# Side-chain changes in an antibody Fv against a CDGSH zinc finger protein

The target was an iron-binding zinc finger CDGSH type domain-containing protein from Bacillales, and the binder was an antibody Fv.

Target sequence: MTSRTKHYTSDEIDVYFHPDRCTHVSECVKRLPSVFNPNNRPWVNPEQGTSDEIAYVIEKCPTGALEYVRKDKGIGEMPPENTIIEPQPDGVYFVTGNLHIKQDEHTIHCTRAALCSCGLSSNKPFCDDSHKENRK

Starting design: VH: QVQLVQSGAEVKKPGSSVKVSCKASGGTFSNYEIHWVRQAPGQGLEYLGYIFPYDGTTNYNEKFKGRVTITADKSTSTAYMELSSLRSEDTAVYYCARELAEEDFGAFDYWGQGTMVTVSS VL: DVVMTQSPLSLPVTLGQPASISCRSSQSLNHSLFGNLLYWFQQRPGQSPRRLIYKVSNRDSGVPDRFSGSGSGTDFTLKISRVEAEDVGVYYCMQDLQSSLTFGQGTKLEIK

The predicted pose of the binder on its target:
């Protein structure tokens, strides 16, 4: 039941993509089409942007479907001072903070996550868009 | 050209363990997701799990209840699948297959030749 | 887990005639960024599986154009326009949308 991760690497930054999570990424990735282009194969090309640009765009994607690790001297993603839980109109909970999310036998550390509210996700507690199947 | 060459056939007793190797040549091994699939005699394909050697990330099919361990050695470009507490039902051909991590969902474009594991009581 | 159901499980075909294999998934295989993550493999007798088609309809290099794939959502089809002797084997569909990849039961194609 653990999700698979896709990796995209450059000398300066590694990008991680969680395909089993909700992908509210379209608006933020449009800001850096040289790096993030769904029509490309692969769709993420980290060497086509600066680490700062990539980090900025990924941090604007609220679901945590995209993550990064810098290999330069730049500062990584910082959680906000307060944990923020923002319910969405479709029932998903966007959570930002210093998160420790337990999944099966593992603890996942992240700063952004979209959490399931419908109980249908195959990647609990993360949203995987299963709630859209229940829209009837 | 990419090749995946697996270790030879094994005969094992119930309750023991087996470790099958998958040596890759061609391309950059650390960029390969190495997946494992088995096929019991006369049966279909069953997924076991994978490793991404770049950072050691693994994922396992829950059916195997912690009996499977997948590892990789970047220095030898070799992935390993170990299955413990063997049962007669584990008799199968075990395959490794790759997915290039930089290609979006280009699953299993190359397969190893298979390793027959026979568990006999 | 996503259940993949193939039909038929046994497919005797006369040489030169068309063949069609159905694959149905228990849930949609559509990914919002990548489309439908459905794959077809061929396993000839005594050999490892070989990928024929990736992402529904894209033939791999070296796969004859008599093979074609179609479908979307939960219903997919592999077609062989004119079966040749070398096409004998077992055909599997597979989904790569969920973390635990799953295969159909297989369809054994035989020349009658």
């Amino acid at each position: 039941m653990t999700s698979r991760t896709k990796h995209y690497t450059s000398d300066e930054i590694d990008v991680y993509f969680h395909p089993d999570r909700c992908t509210h990424v379209s608006e933020c990735v449009k800001r850096l089409p040289s790096v993030f282009n769904p029509n490309n194969r692969p769709w993420v090309n980290p060497e086509q942007g600066t680490s700062d640009e990539i980090a900025y765009v990924i941090e604007k994607c609220p679901t945590g479907a995209l993550e990064y690790v810098r290999k330069d001297k730049g500062i990584g993603e910082m959680p906000p001072e307060n944990t923020i839980i923002e319910p969405q109109p479709d029932g998903v909970y966007f959570v930002t903070g210093n998160l420790h999310i337990k999944q099966d036998e593992h603890t996942i550390h992240c700063t952004r996550a979209a959490l399931c509210s419908c109980g249908l996700s195959s990647n609990k507690p993360f949203c995987d868009d299963s709630h859209k199947e229940n829209r009837k | 050209q990419v090749q995946l060459v697996q270790s030879g056939a094994e005969v094992k007793k119930p309750g023991s363990s087996v470790k099958v190797s998958c040596k890759a040549s061609g391309g950059t091994f650390s960029n390969y997701e190495i997946h494992w699939v088995r096929q019991a005699p006369g049966q279909g394909l069953e997924y076991l799990g994978y490793i991404f050697p770049y950072d050691g990330t693994t994922n396992y099919n829950e059916k195997f209840k912690g009996r499977v361990t997948i590892t990789a050695d970047k220095s030898t470009s070799t992935a390993y699948m170990e299955l413990s507490s063997l049962r007669s039902e584990d008799t199968a051909v075990y395959y490794c297959a790759r997915e290039l991590a930089e290609e979006d969902f280009g699953a299993f474009d190359y397969w190893g030749q298979g390793t027959m594991v026979t568990v006999s009581s | 887990d996503v259940v993949m159901t193939q039909s038929p499980l046994s497919l005797p075909v006369t040489l030169g005639q068309p063949a069609s294999i159905s694959c149905r998934s228990s849930q949609s295989l559509n990914h919002s960024l990548f489309g439908n993550l459905l794959y077809w493999f061929q396993q000839r007798p005594g050999q490892s599986p070989r990928r024929l088609i990736y992402k529904v309809s894209n033939r791999d290099s070296g796969v004859p154009d008599r093979f074609s794939g179609s479908g979307s959502g939960t219903d997919f089809t592999l077609k062989i326009s004119r079966v040749e002797a070398e096409d004998v084997g077992v055909y599997y569909c597979m989904q790569d949308l969920q973390s635990s990849l799953t295969f159909g039961q297989g369809t054994k194609l035989e020349i009658k």

Binder residues carry the prefix H: (heavy chain) or L: (light chain), and target residues have none. Numbering is sequential along each chain. All structures and binding effects described here were inferred by computation, not observed in experiments.

The site consisted mainly of strands and loops. In the starting model, acidic binder residues paired with R4, K6 and R41, CDR-H2 met H7 and D14, and CDR-L1 and CDR-H3 shared a nonpolar surface around F17, P19 and W43. Each design altered the best one so far, called the incumbent.

## 1. L:S32W

L:S32W put tryptophan in place of a CDR-L1 serine that only grazed T23. In this variant, the binder's predicted hold on the target was stronger, and it became the incumbent.

The indole packed against T23, probably covering surface beyond the reach of serine. Contacts with R41 also shifted: H:D104 gained packing and L:L33 a backbone hydrogen bond, while L:Y54 lost its packing.

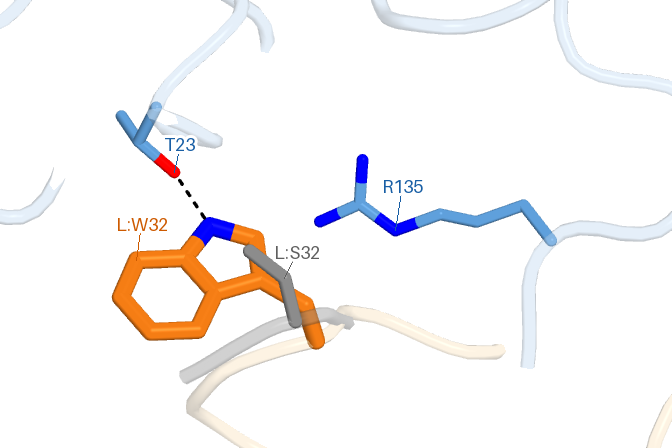
L:S32W, with the old side chain in gray, the new one in orange, and target residues T23 and R135 in blue. Dashes in these pictures mark polar contacts in a single prediction; the text counts only contacts that most of the models share.

## 2. L:D96E

L:D96E lengthened a CDR-L3 acid that formed a salt bridge with R4. What it produced was tighter predicted binding, and the change was carried forward.

Glutamate kept the salt bridge, and neighboring L:L97 gained a backbone hydrogen bond to S3. The extra methylene may have let the loop settle without giving up the charge pair.

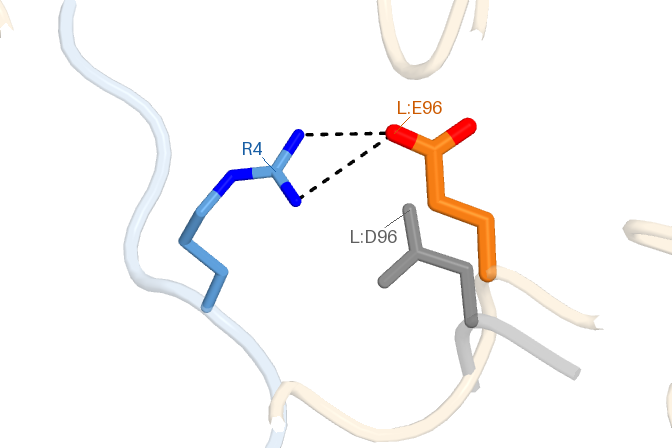
L:D96E beside target residue R4.

## 3. L:F34M

L:F34M substituted methionine for a CDR-L1 phenylalanine that rested against F17, P19 and W43. Predicted recognition of the target was far poorer than in the incumbent, which was retained.

The complex could not be modelled reliably, so the new contacts were unknown. Methionine is nonpolar but flexible, which suggested that this surface needed the flat, rigid shape of a ring.

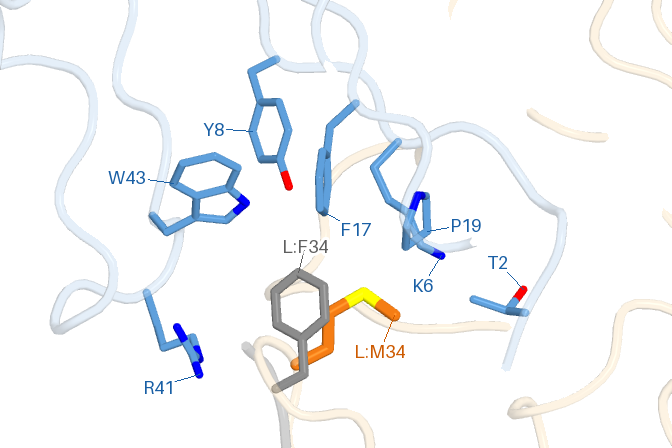
L:F34M with target residues including F17, P19 and W43.

## 4. L:F34Q

L:F34Q exchanged the same ring, in contact with F17, P19 and W43, for glutamine. The computed affinity came out far behind that of the incumbent, and the change was dropped.

No dependable binding geometry emerged. Glutamine probably could not supply the aromatic packing either, and its polar amide would be costly to bury.

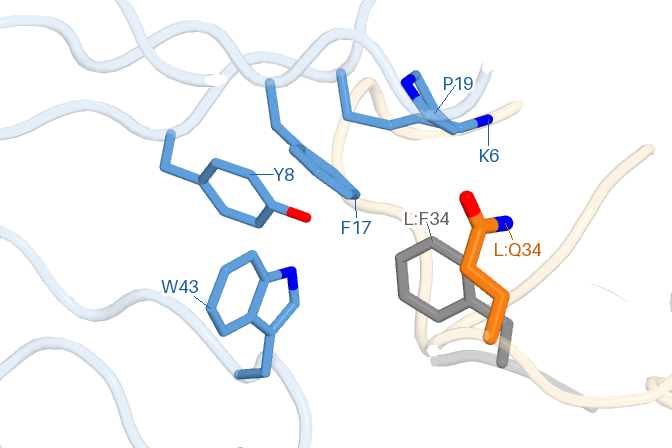
L:F34Q among target residues K6, Y8, F17, P19 and W43.

## 5. H:F52Y

H:F52Y added a hydroxyl to a CDR-H2 ring that lay against H7, on a target strand. Judged against the incumbent, the variant's modelled hold was firmer, and it took over as incumbent.

Tyrosine preserved the packing and added a hydrogen bond to H7. Nearby, H:Y54 gained packing with H7 and a hydrogen bond to T9. The benefit likely came from adding polar contacts while keeping the ring.

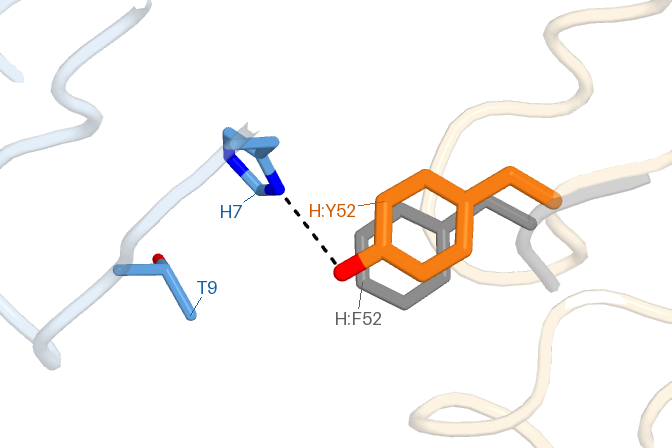
H:F52Y with target residues H7 and T9.

## 6. L:F34Q

L:F34Q was next made in the incumbent carrying H:F52Y, where L:F34 still touched F17, P19 and W43. The binder's predicted hold on the target was much weaker, and phenylalanine stayed.

Again the binder could not be placed with confidence. The added heavy-chain contacts apparently did not compensate for the missing light-chain ring.

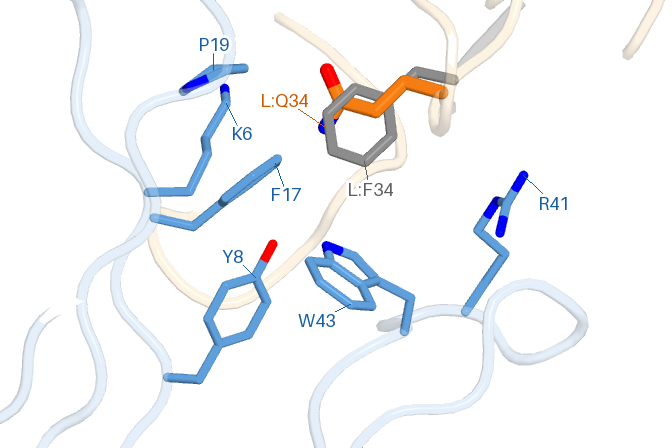
L:F34Q with target residues including F17, P19, R41 and W43.

## 7. H:D104P

H:D104P introduced proline into CDR-H3. The original aspartate hydrogen-bonded to Y8 and the W43 backbone, and packed against Y8, R41 and P42. The change produced far weaker predicted binding and was set aside.

The model gave no trustworthy arrangement to inspect. Loss of the carboxylate's hydrogen bonds was a plausible cause, possibly compounded by proline's restriction of the backbone.

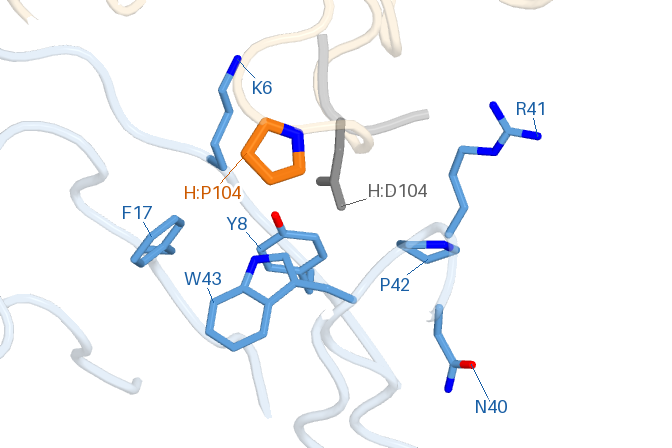
H:D104P with target residues including Y8, R41, P42 and W43.

## 8. H:H35W

H:H35W replaced a CDR-H1 histidine that made only glancing contact with R4. Computed recognition was much poorer than in the incumbent, so histidine was kept.

Tryptophan packed against R4, and salt bridges appeared from H:E99 to K6 and from H:E103 to R41. However, H:E33 lost its salt bridge with K6, and H:D104 its packing with Y8 and R41. The bulky ring may have displaced contacts worth more than those it created.

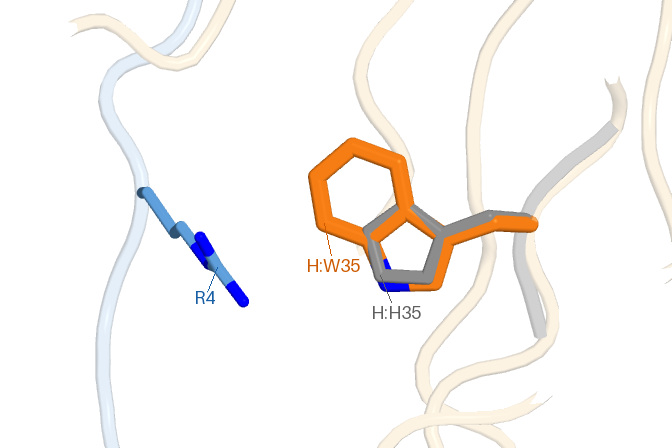
H:H35W near target residue R4, with the old binder superimposed on the new pose.

## 9. L:Q27M

L:Q27M altered a CDR-L1 glutamine that had no consistent contact with the target. The predicted affinity came out about even with the incumbent's, and the change was not kept.

Methionine merely brushed M1. So light a contact with a chain terminus would be expected to contribute little.

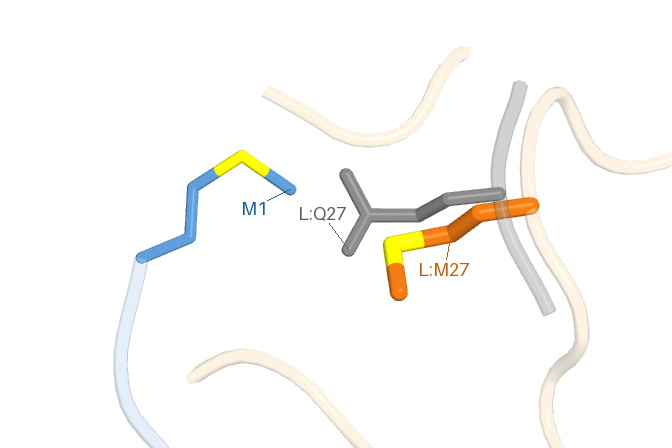
L:Q27M with target residue M1.

## 10. L:S99R

L:S99R placed arginine in CDR-L3, where serine hydrogen-bonded to the T2 backbone and lay against R4. The variant's modelled hold was neither appreciably firmer nor looser, and the incumbent stood.

Arginine retained the backbone-to-backbone hydrogen bond, and it also bonded to and packed against T2, while the packing with R4 disappeared. The exchanged contacts seemed to be of similar value.

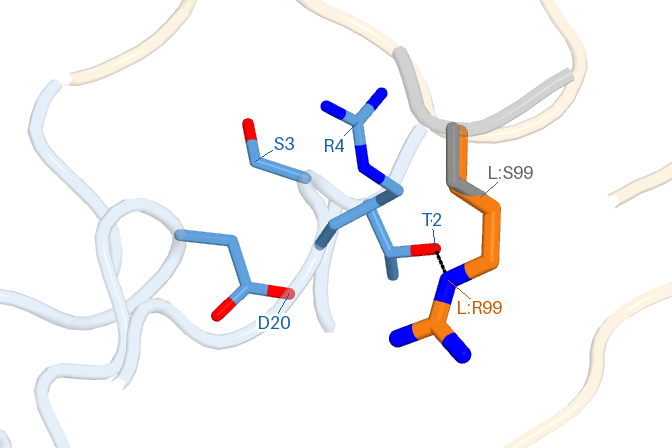
L:S99R with target residues T2, S3, R4 and D20.

## 11. H:E103R

H:E103R reversed the charge of a CDR-H3 glutamate that only skimmed R41 in the incumbent. The binder's predicted hold was essentially unchanged, and glutamate remained.

Arginine found no lasting partner on the target. The position was probably exposed enough to solvent to accept either charge.

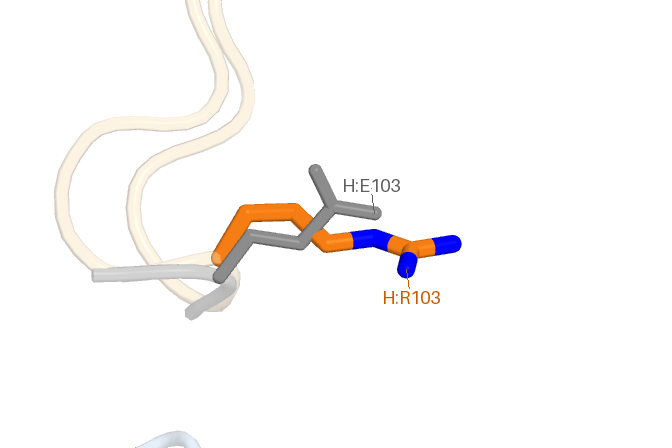
H:E103R, with no target residue near enough to be drawn.

## 12. H:D104S

H:D104S substituted serine for the aspartate that engaged Y8, R41, P42 and the W43 backbone. What it produced was much weaker computed binding, leaving the incumbent in place.

No reliable pose was obtained. Because serine lacks proline's backbone restriction, the loss common to both variants pointed to the aspartate itself, presumably its charge and hydrogen-bonding reach.

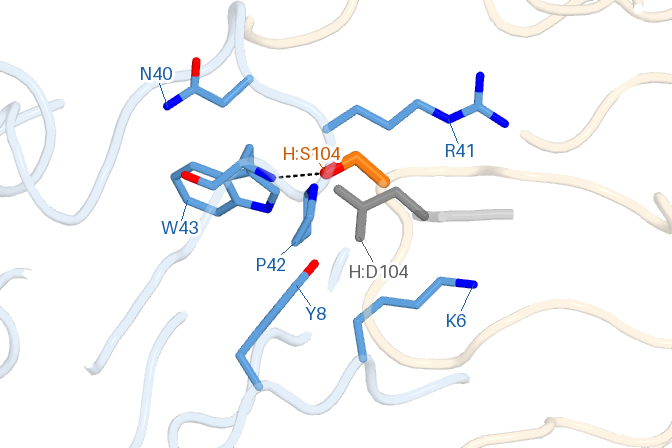
H:D104S among target residues including Y8, R41, P42 and W43.

## 13. L:F34R

L:F34R put arginine where phenylalanine met F17, P19 and W43. Predicted recognition was far poorer than in the incumbent, and the change was discarded.

The binding geometry was too uncertain to assign contacts. A charge would probably be unfavorable on this nonpolar surface, although the feature shared by every replacement here was loss of the ring.

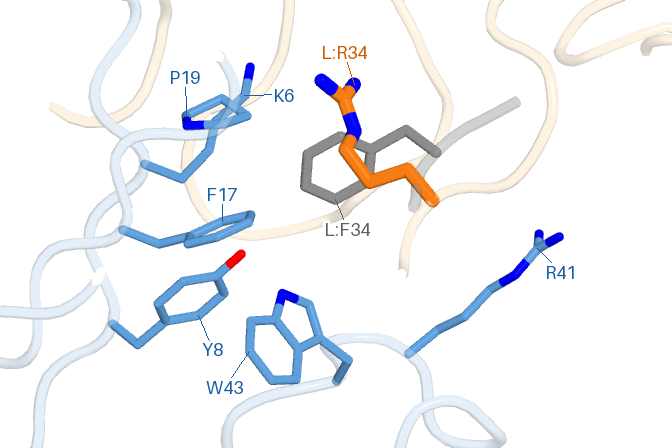
L:F34R with target residues including F17, P19 and W43.

## 14. L:H31N

L:H31N replaced a CDR-L1 histidine that packed against P19 and hydrogen-bonded to its backbone. Set against the incumbent, the predicted affinity came out behind, and histidine was retained.

Asparagine scarcely reached P19 and lost the hydrogen bond, though L:S100 gained packing with M1. An amide can donate hydrogen bonds, but this smaller side chain apparently lacked the required reach.

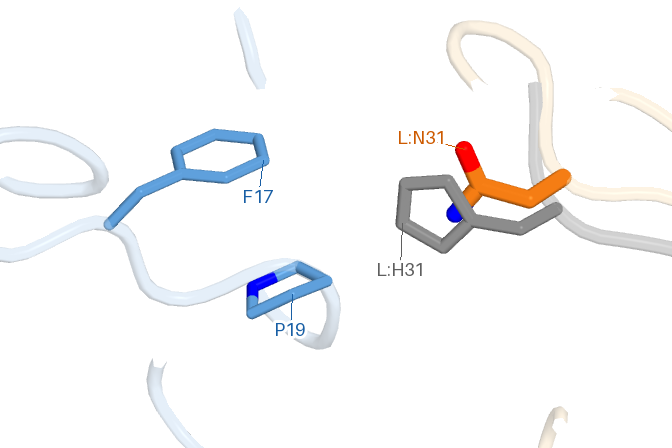
L:H31N with target residues F17 and P19.

## 15. H:F105L

H:F105L substituted leucine for a CDR-H3 phenylalanine that lay against R4, K6 and P19. Judged against the incumbent, the modelled hold was looser, and the change was not adopted.

Leucine made no persistent target contact. The H:E33 salt bridge with K6 disappeared, as did the hydrogen bonds from H:Y54 to T9 and from H:D104 to Y8. New packing by H:E102, H:E103 and L:S99 apparently did not make up for this, suggesting that the ring helped seat the wider interface.

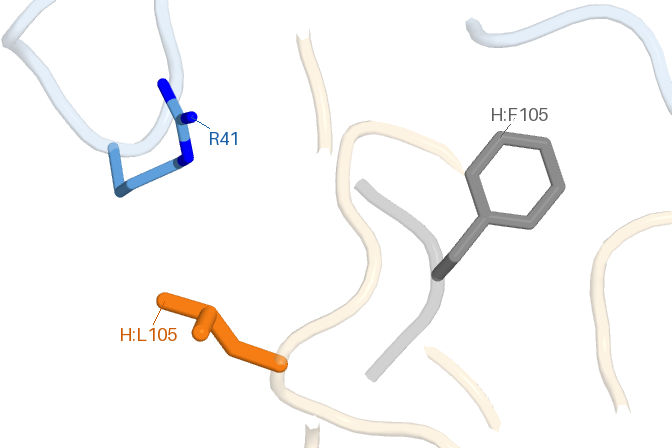
H:F105L with target residue R41, the old binder superimposed on the new pose.

## The final design

The best design was L:S32W + L:D96E + H:F52Y. It was predicted to bind far better than the start, with moderate confidence in the modelled interface.

Final design: VH: QVQLVQSGAEVKKPGSSVKVSCKASGGTFSNYEIHWVRQAPGQGLEYLGYIYPYDGTTNYNEKFKGRVTITADKSTSTAYMELSSLRSEDTAVYYCARELAEEDFGAFDYWGQGTMVTVSS VL: DVVMTQSPLSLPVTLGQPASISCRSSQSLNHWLFGNLLYWFQQRPGQSPRRLIYKVSNRDSGVPDRFSGSGSGTDFTLKISRVEAEDVGVYYCMQELQSSLTFGQGTKLEIK

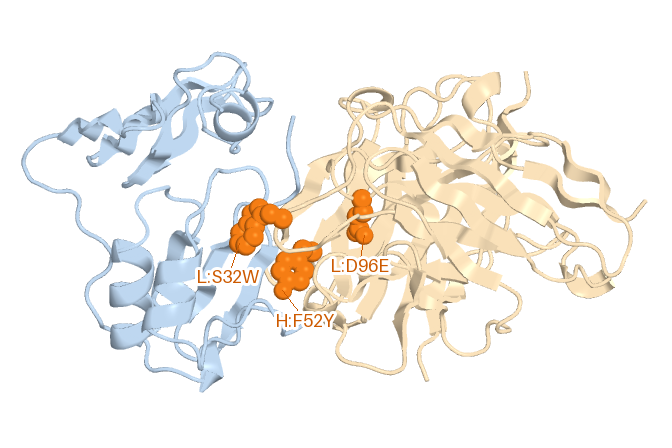
The final complex, with the target in pale blue, the binder in pale orange, and the side chains that differ from the start as orange spheres.

## What this target wants from a binder

The predictions most strongly favored keeping an aromatic ring at L:34, against F17, P19 and W43, and aspartate at H:104, against Y8 and the loop from R41 to W43. Around P19, they preferred histidine at L:31 and phenylalanine at H:105 to the smaller residues tried.

The basic residues R4 and K6 were met by acids at H:33, H:99 and L:96, with glutamate favored over aspartate at L:96. The models also favored tryptophan at L:32, covering T23 and V25, and tyrosine at H:52, offering H7 both packing and a hydrogen bond.

The changes tried at L:27, L:99 and H:103 made little predicted difference. The predictions argued against tryptophan's bulk at H:35, and against trading a well-seated ring or carboxylate for a side chain unable to reproduce its contacts.